Interviewer: The target is a copper(I)-binding protein from Hyphomicrobiales.

Target sequence: MEKYPARMTRRELFAALAGVALLFPPQAATAHSYKLGDIAVGHVWASQPESGGGVAVYGPILNQGDAAVQLIDASTPVAEDVRIRTAADGEERWSDTIDLEPGKPLALAPWRQHLWLSGLKRELKEGDAFDLTLDFGGAGSLTMQVEIEPGGGN

Starting minibinder: MSEEKAEEIIEIQLELFKDDIKSIEETYNAEIVDIELPYVDESEEYNMAFYFLQVVFIDENGNKITFTAVAIFRGGKVIKHFPLPPEIEN

Co-folded model of the target and the binder:
């Protein structure tokens, strides 16, 4: 993980922001974040269903506490099973838990560990939403709403 | 990551989260004391990257406030961005 400790003057920030703003249109986000004690979960989203019918869930998690925590299970009413998947370098691996180190951000990402829904109980398409419950063991559980990302749109 | 690229990413994220940052400054009468990019994860294969922004404030009483947010890029374009709940230390 790389850190860039920098201090920028107000003038430098203003000049940079003005240039960047002209090149990047505003993005409307209905971002929701969730907190369970010292665990912060940002906006999680789902991929469109893959050809095999499975759905991946991605998003950021931050353990803001002083003790290690594990994601030990996940569930949703829209799927028979939710597992922890890594699909990188042409290989697929399955894990029982995700470790959340104190103070270290973790991204559920396509090239990292992420959640995988299988045995979908209904058709899921772009813009659909479903509930997802994350179980952190002794730290408790957290339920959030997840949306399927829009296809082709930005 | 180069220092130049890191500054560019930070500048983009500060614009994306300017309203969140301003809200913290006004609510707590706080000033920014540090801006960091504590998590960088890029994939050439997926043409994607996750960048976490961290902005540290000190309020008028000397309390530390840490604002964390994430921007997700694909093909050099921001496709998602959202804040995380801030951490307030007393």
């Amino acid at each position: 993980m790389e850190k860039y400790p920098a201090r920028m003057t107000r003038r430098e920030l203003f000049a940079a922001l003005a240039g960047v703003a002209l090149l990047f249109p505003p993005q409307a986000a209905t971002a929701h974040s969730y907190k369970l004690g010292d665990i912060a979960v940002g906006h999680v989203w789902a991929s469109q269903p893959e050809s095999g019918g499975g759905v991946a869930v991605y998003g950021p998690i931050l353990n803001q506490g002083d003790a290690a925590v594990q994601l030990i299970d996940a569930s949703t009413p829209v799927a028979e099973d939710v597992r922890i998947r890594t699909a990188a370098d042409g290989e697929e691996r399955w894990s029982d838990t995700i470790d959340l180190e104190p103070g270290k951000p973790l991204a559920l990402a396509p090239w990292r560990q992420h959640l995988w829904l299988s045995g979908l109980k209904r058709e899921l398409k772009e813009g659909d939403a479903f509930d997802l419950t994350l179980d952190f063991g002794g730290a408790g559980s957290l339920t959030m709403q997840v949306e399927i990302e829009p296809g082709g749109g930005n | 990551m180069s220092e130049e690229k890191a500054e560019e990413i930070i500048e983009i994220q500060l614009e994306l989260f300017k309203d969140d940052i301003k809200s913290i400054e006004e609510t707590y009468n706080a000033e920014i004391v540090d801006i960091e990019l504590p998590y960088v994860d890029e994939s050439e294969e997926y043409n994607m990257a996750f960048y976490f922004l961290q902005v540290v404030f000190i309020d008028e009483n000397g309390n530390k406030i840490t604002f964390t947010a994430v921007a997700i890029f694909r093909g050099g374009k921001v496709i998602k961005h959202f804040p995380l709940p801030p951490e307030i230390e007393n």

All structures and effects on binding discussed here are computed predictions, not measurements. How does the first candidate, with the swap E3F, fare?

Designer: Predicted affinity is about the same. In the binder's first helix, E3 only grazes target Y4, while phenylalanine rests against it. That closer aromatic contact brings no evident benefit, so the starting design remains the parent sequence, the one each candidate is built on and compared with.

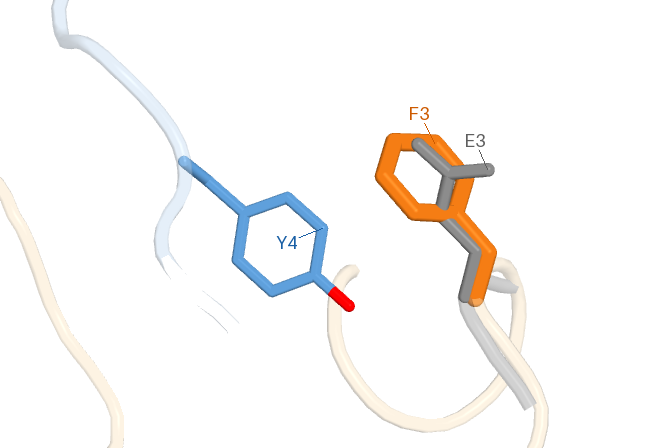
The E3F swap beside target Y4, with the old side chain gray, the new one orange and the target residue blue. Throughout, dashed lines are the polar contacts of just the one model drawn; the text follows the consensus of the predictions, so the two can differ.

Interviewer: What about F50L, in the binder's third strand?

Designer: It is predicted to weaken binding. Binder F50 lies against target W45, A107, A109 and W111, whereas leucine keeps only A107 and W111. The binder also repositions, and its Y39 loses target P105 and A107. Leucine is probably too small to span this tryptophan-lined patch, so the swap is dropped.

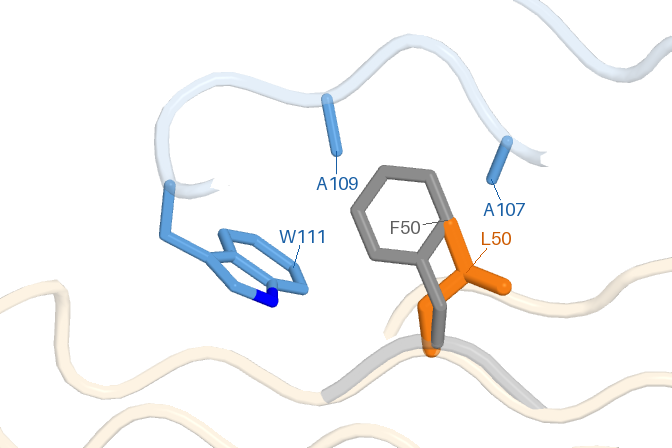
The F50L swap with target A107, A109 and W111.

Interviewer: E45R reverses a charge in a binder loop. What follows?

Designer: The swap is computed to be neutral and is not kept. Binder E45 sits near another negative charge, target D89. Arginine removes that pairing but only brushes target A88, D89 and G90. Even with a new salt bridge elsewhere, from binder E36 to target R7, nothing is gained, which suggests the repulsion costs little.

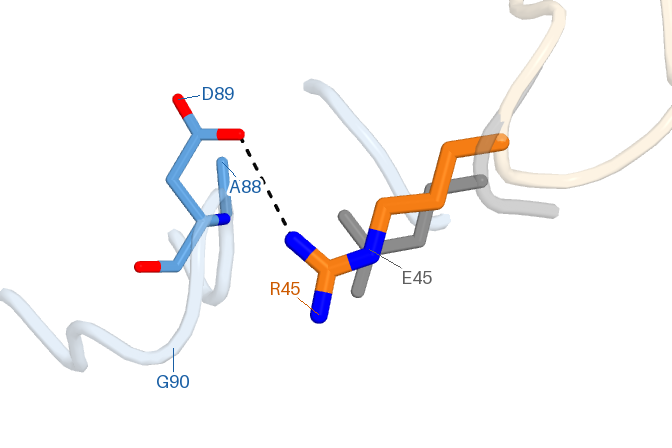
The E45R swap near target A88, D89 and G90.

Interviewer: And F50T?

Designer: This candidate is expected to be a weaker binder, so the parent sequence stands. Threonine retains target A107 but gives up W45, A109 and W111, and the binder settles differently. As with leucine, the likely problem is the loss of a broad ring that reaches both target tryptophans.

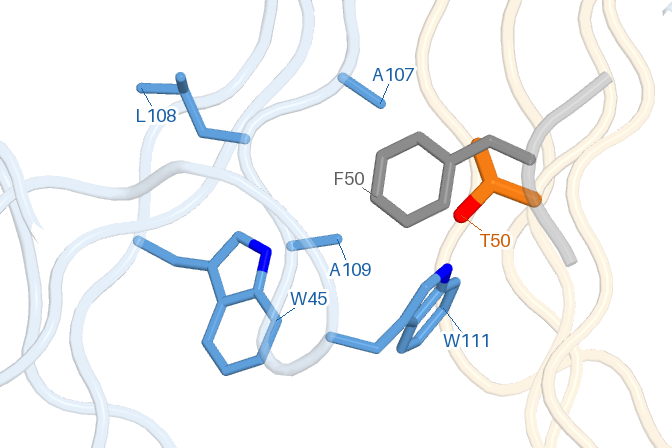
The F50T swap with target W45, A107, L108, A109 and W111.

Interviewer: What does E7Q do in the first helix?

Designer: Predicted binding is essentially unchanged. Binder E7 has no consistent partner, and glutamine merely skims target M8, while binder P85 loses touch with target A40. The charge here seems unimportant, and E7 stays.

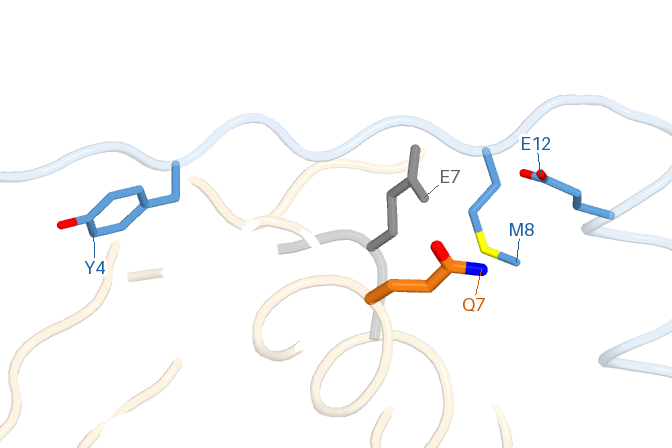
The E7Q swap alongside target Y4, M8 and E12.

Interviewer: And I12L, further along that helix?

Designer: It is expected to bind about as well as the parent sequence. The binder's placement changes, but neither side chain makes lasting contact with the target, which may explain the indifference. The swap is left out.

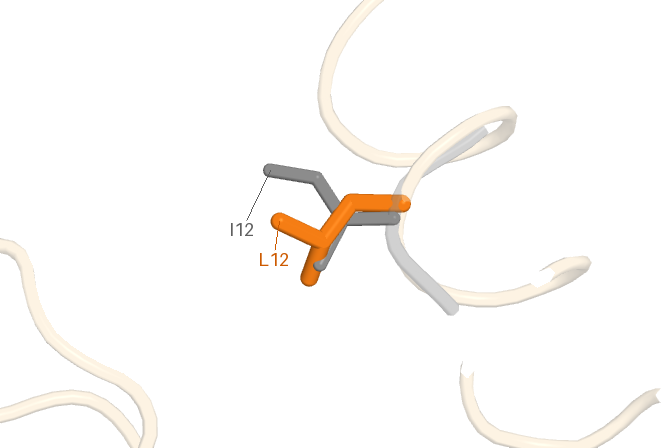
The I12L swap, with no target residue close enough to be drawn.

Interviewer: How does E42I, in the second strand, compare?

Designer: It is computed to make no real difference. Binder E42 lightly touches target W111, and isoleucine has no regular partner in the shifted complex. A hydrophobic side chain generally offers little without a surface to bury against, and this one is not adopted.

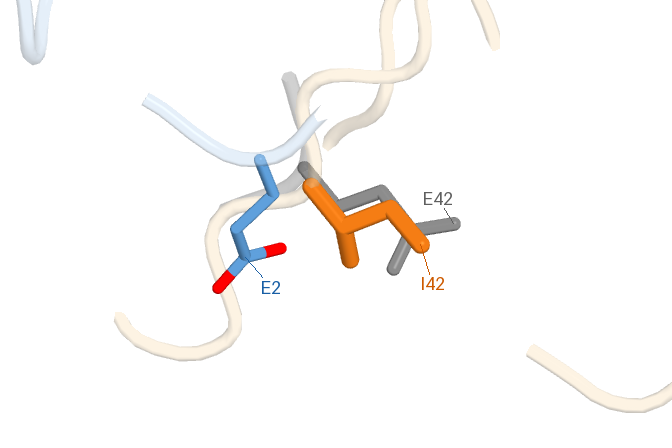
The E42I swap with target E2.

Interviewer: What happens with E11W?

Designer: Predicted affinity holds level, so the parent sequence is unchanged. Glutamate and tryptophan at this helix position both lean on target M8. The binder moves, but the larger side chain finds no additional steady partner.

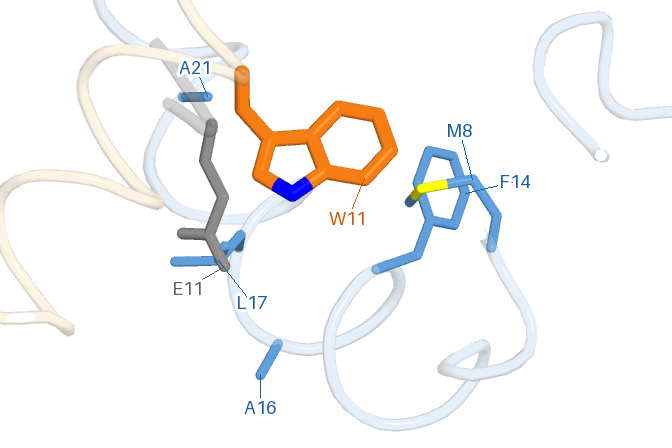
The E11W swap among target M8, F14, A16, L17 and A21.

Interviewer: What about F82M, in the fifth strand?

Designer: It is predicted to improve binding, and this candidate becomes the parent sequence. Binder F82 contacts target G42, H43 and P60. Methionine keeps H43 and P60 as the binder shifts, and binder Y39 loses target A107. A flexible side chain may let the surfaces settle together more easily, but the contacts alone do not explain the gain.

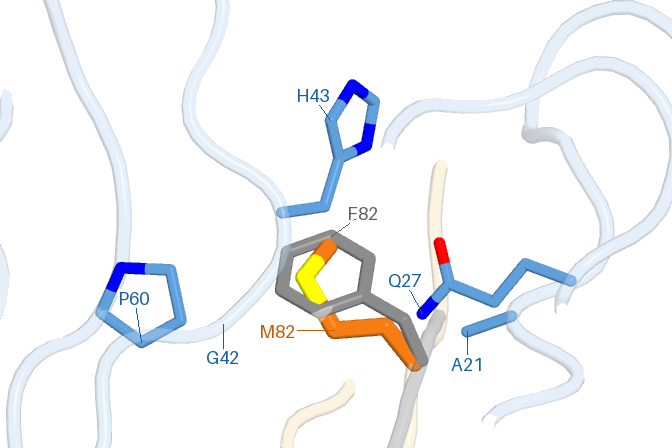
The F82M swap with target A21, Q27, G42, H43 and P60.

Interviewer: How does M48R, in the third strand, fare?

Designer: Predicted affinity is far lower, and the swap is discarded. Both methionine and arginine lie against target W111, so no lost contact accounts for a drop this large, though the binder does move. One possibility is that a charge is costly to bury beside that ring, where nonpolar methionine sits comfortably.

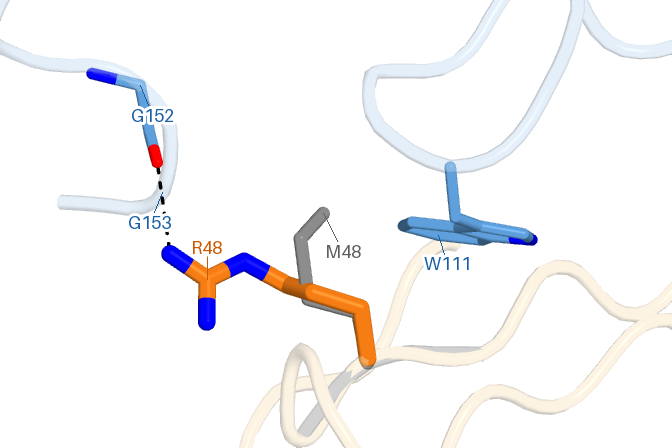
The M48R swap near target W111, G152 and G153.

Interviewer: And K80E, in the fifth strand?

Designer: That is computed to be unfavorable. In the parent sequence, binder K80 rests on target W45 and forms a salt bridge with target E149. Glutamate trades both for a hydrogen bond to target H43, and in the altered arrangement binder Y46 loses its hydrogen bond to the backbone of target A87. Lysine stays, its long chain and positive tip apparently suiting a ring and an acid.

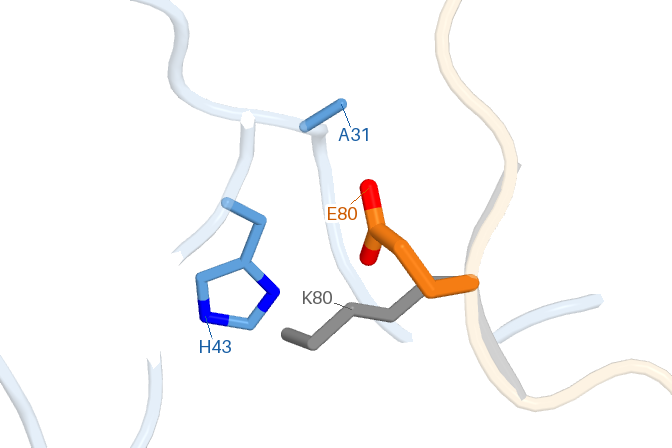
The K80E swap with target A31 and H43.

Interviewer: What does L84V do in the following loop?

Designer: It is predicted to impair binding. Binder L84 sits against target G42 in the parent sequence, while valine only grazes target S33 and A40. As the binder shifts, its P85 loses target K35 and A40, and its K80 loses the salt bridge to target E149. Leucine's extra reach may help seat this whole segment, and it is retained.

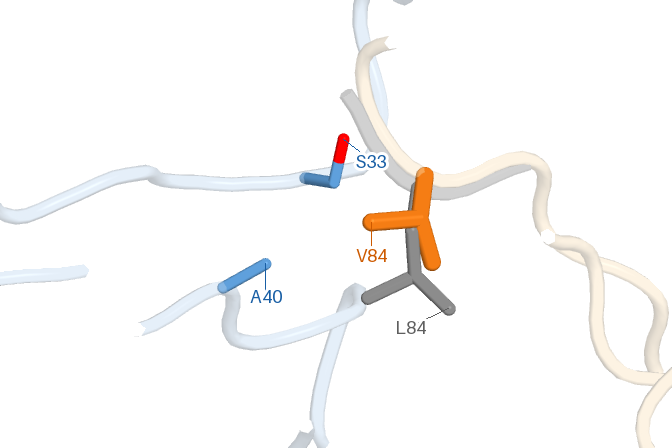
The L84V swap beside target S33 and A40.

Interviewer: How does S43D, in the second strand, compare?

Designer: The candidate is expected to be neither a stronger nor a weaker binder. Serine and aspartate both touch target W111. Elsewhere, gains and losses may cancel: for instance, binder D34 gains a salt bridge with target R7, while binder Y46 loses its hydrogen bond to target A87. The swap is not carried forward.

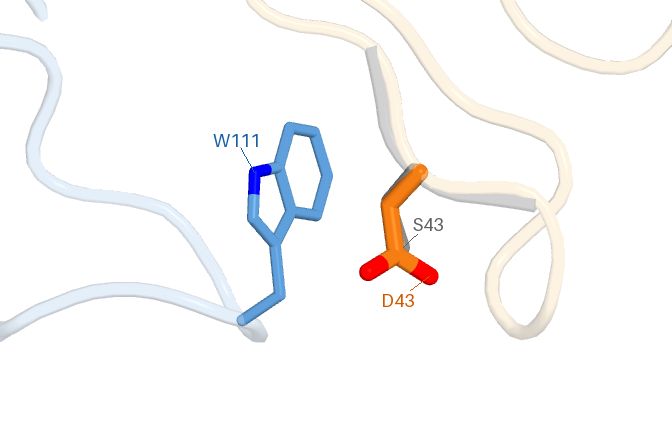
The S43D swap next to target W111.

Interviewer: What about Y39W, in the same strand?

Designer: Predicted affinity is higher, so it joins F82M in the parent sequence. Binder Y39 contacts only target P105, whereas tryptophan also reaches target M1, E2, K3 and K104. The binder adjusts, and its M1 and S2 gain backbone hydrogen bonds to target Y4, although its Y46 loses the bond to target A87. The larger ring plausibly helps by bridging the target's N-terminus and the loop carrying P105.

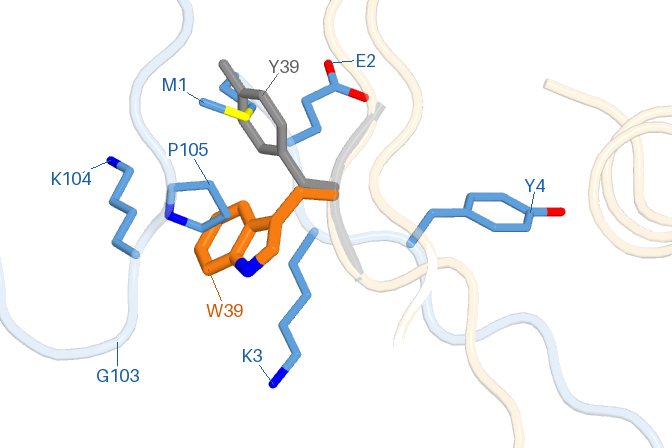
The Y39W swap with target M1, E2, K3, Y4, G103, K104 and P105.

Interviewer: And F50W?

Designer: It is predicted to strengthen binding greatly, and it is kept. In the parent sequence, binder F50 meets target W45, G59, A107, A109 and W111. Tryptophan holds all of these and adds target P60 and L108. Binder Y46 regains its bond to target A87, and binder E45 gains one to the backbone of target D89, though contacts with target A6 and L13 are lost. Together with the leucine and threonine results, this suggests a broad hydrophobic patch that a larger aromatic ring fills more completely.

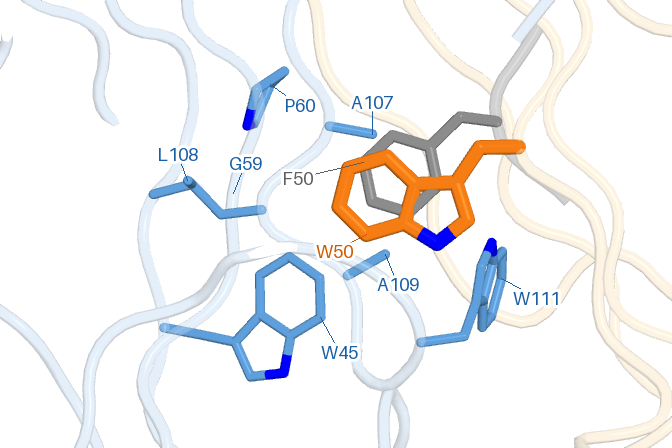
The F50W swap among target W45, G59, P60, A107, L108, A109 and W111.

Interviewer: Which candidate ranks best overall?

Designer: The one carrying Y39W, F50W and F82M. It is expected to be a far stronger binder than the starting design, and its interface is predicted with confidence.

Final sequence: MSEEKAEEIIEIQLELFKDDIKSIEETYNAEIVDIELPWVDESEEYNMAWYFLQVVFIDENGNKITFTAVAIFRGGKVIKHMPLPPEIEN

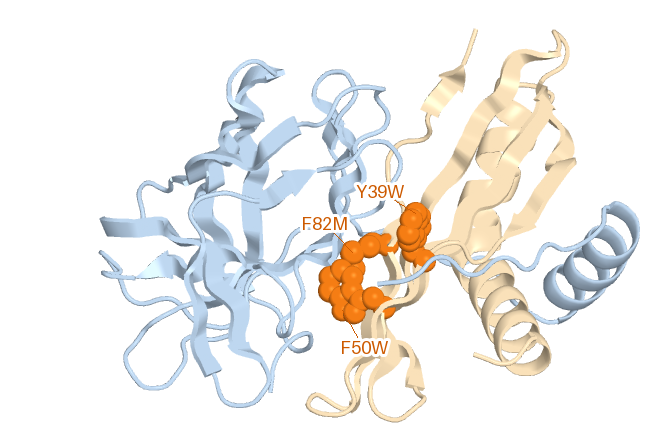
The whole final complex, with the target pale blue, the binder pale orange and the side chains from Y39W, F50W and F82M as orange spheres.

Interviewer: So what does this target want from a binder?

Designer: The predictions favor a largely hydrophobic sheet face covering target W45, P60, P105, A107 and W111. On the binder, they prefer tryptophan at position 50 to span both target tryptophans, tryptophan at 39 to reach the target's N-terminus, and methionine over phenylalanine at 82. They also favor keeping nonpolar M48 against target W111, positive K80 near target W45 and E149, and leucine at 84.

They disfavor smaller side chains at binder positions 50 and 84, glutamate at 80 and especially arginine at 48. The swaps tried in the binder's first helix and at 42, 43 and 45 leave predicted affinity about where it is.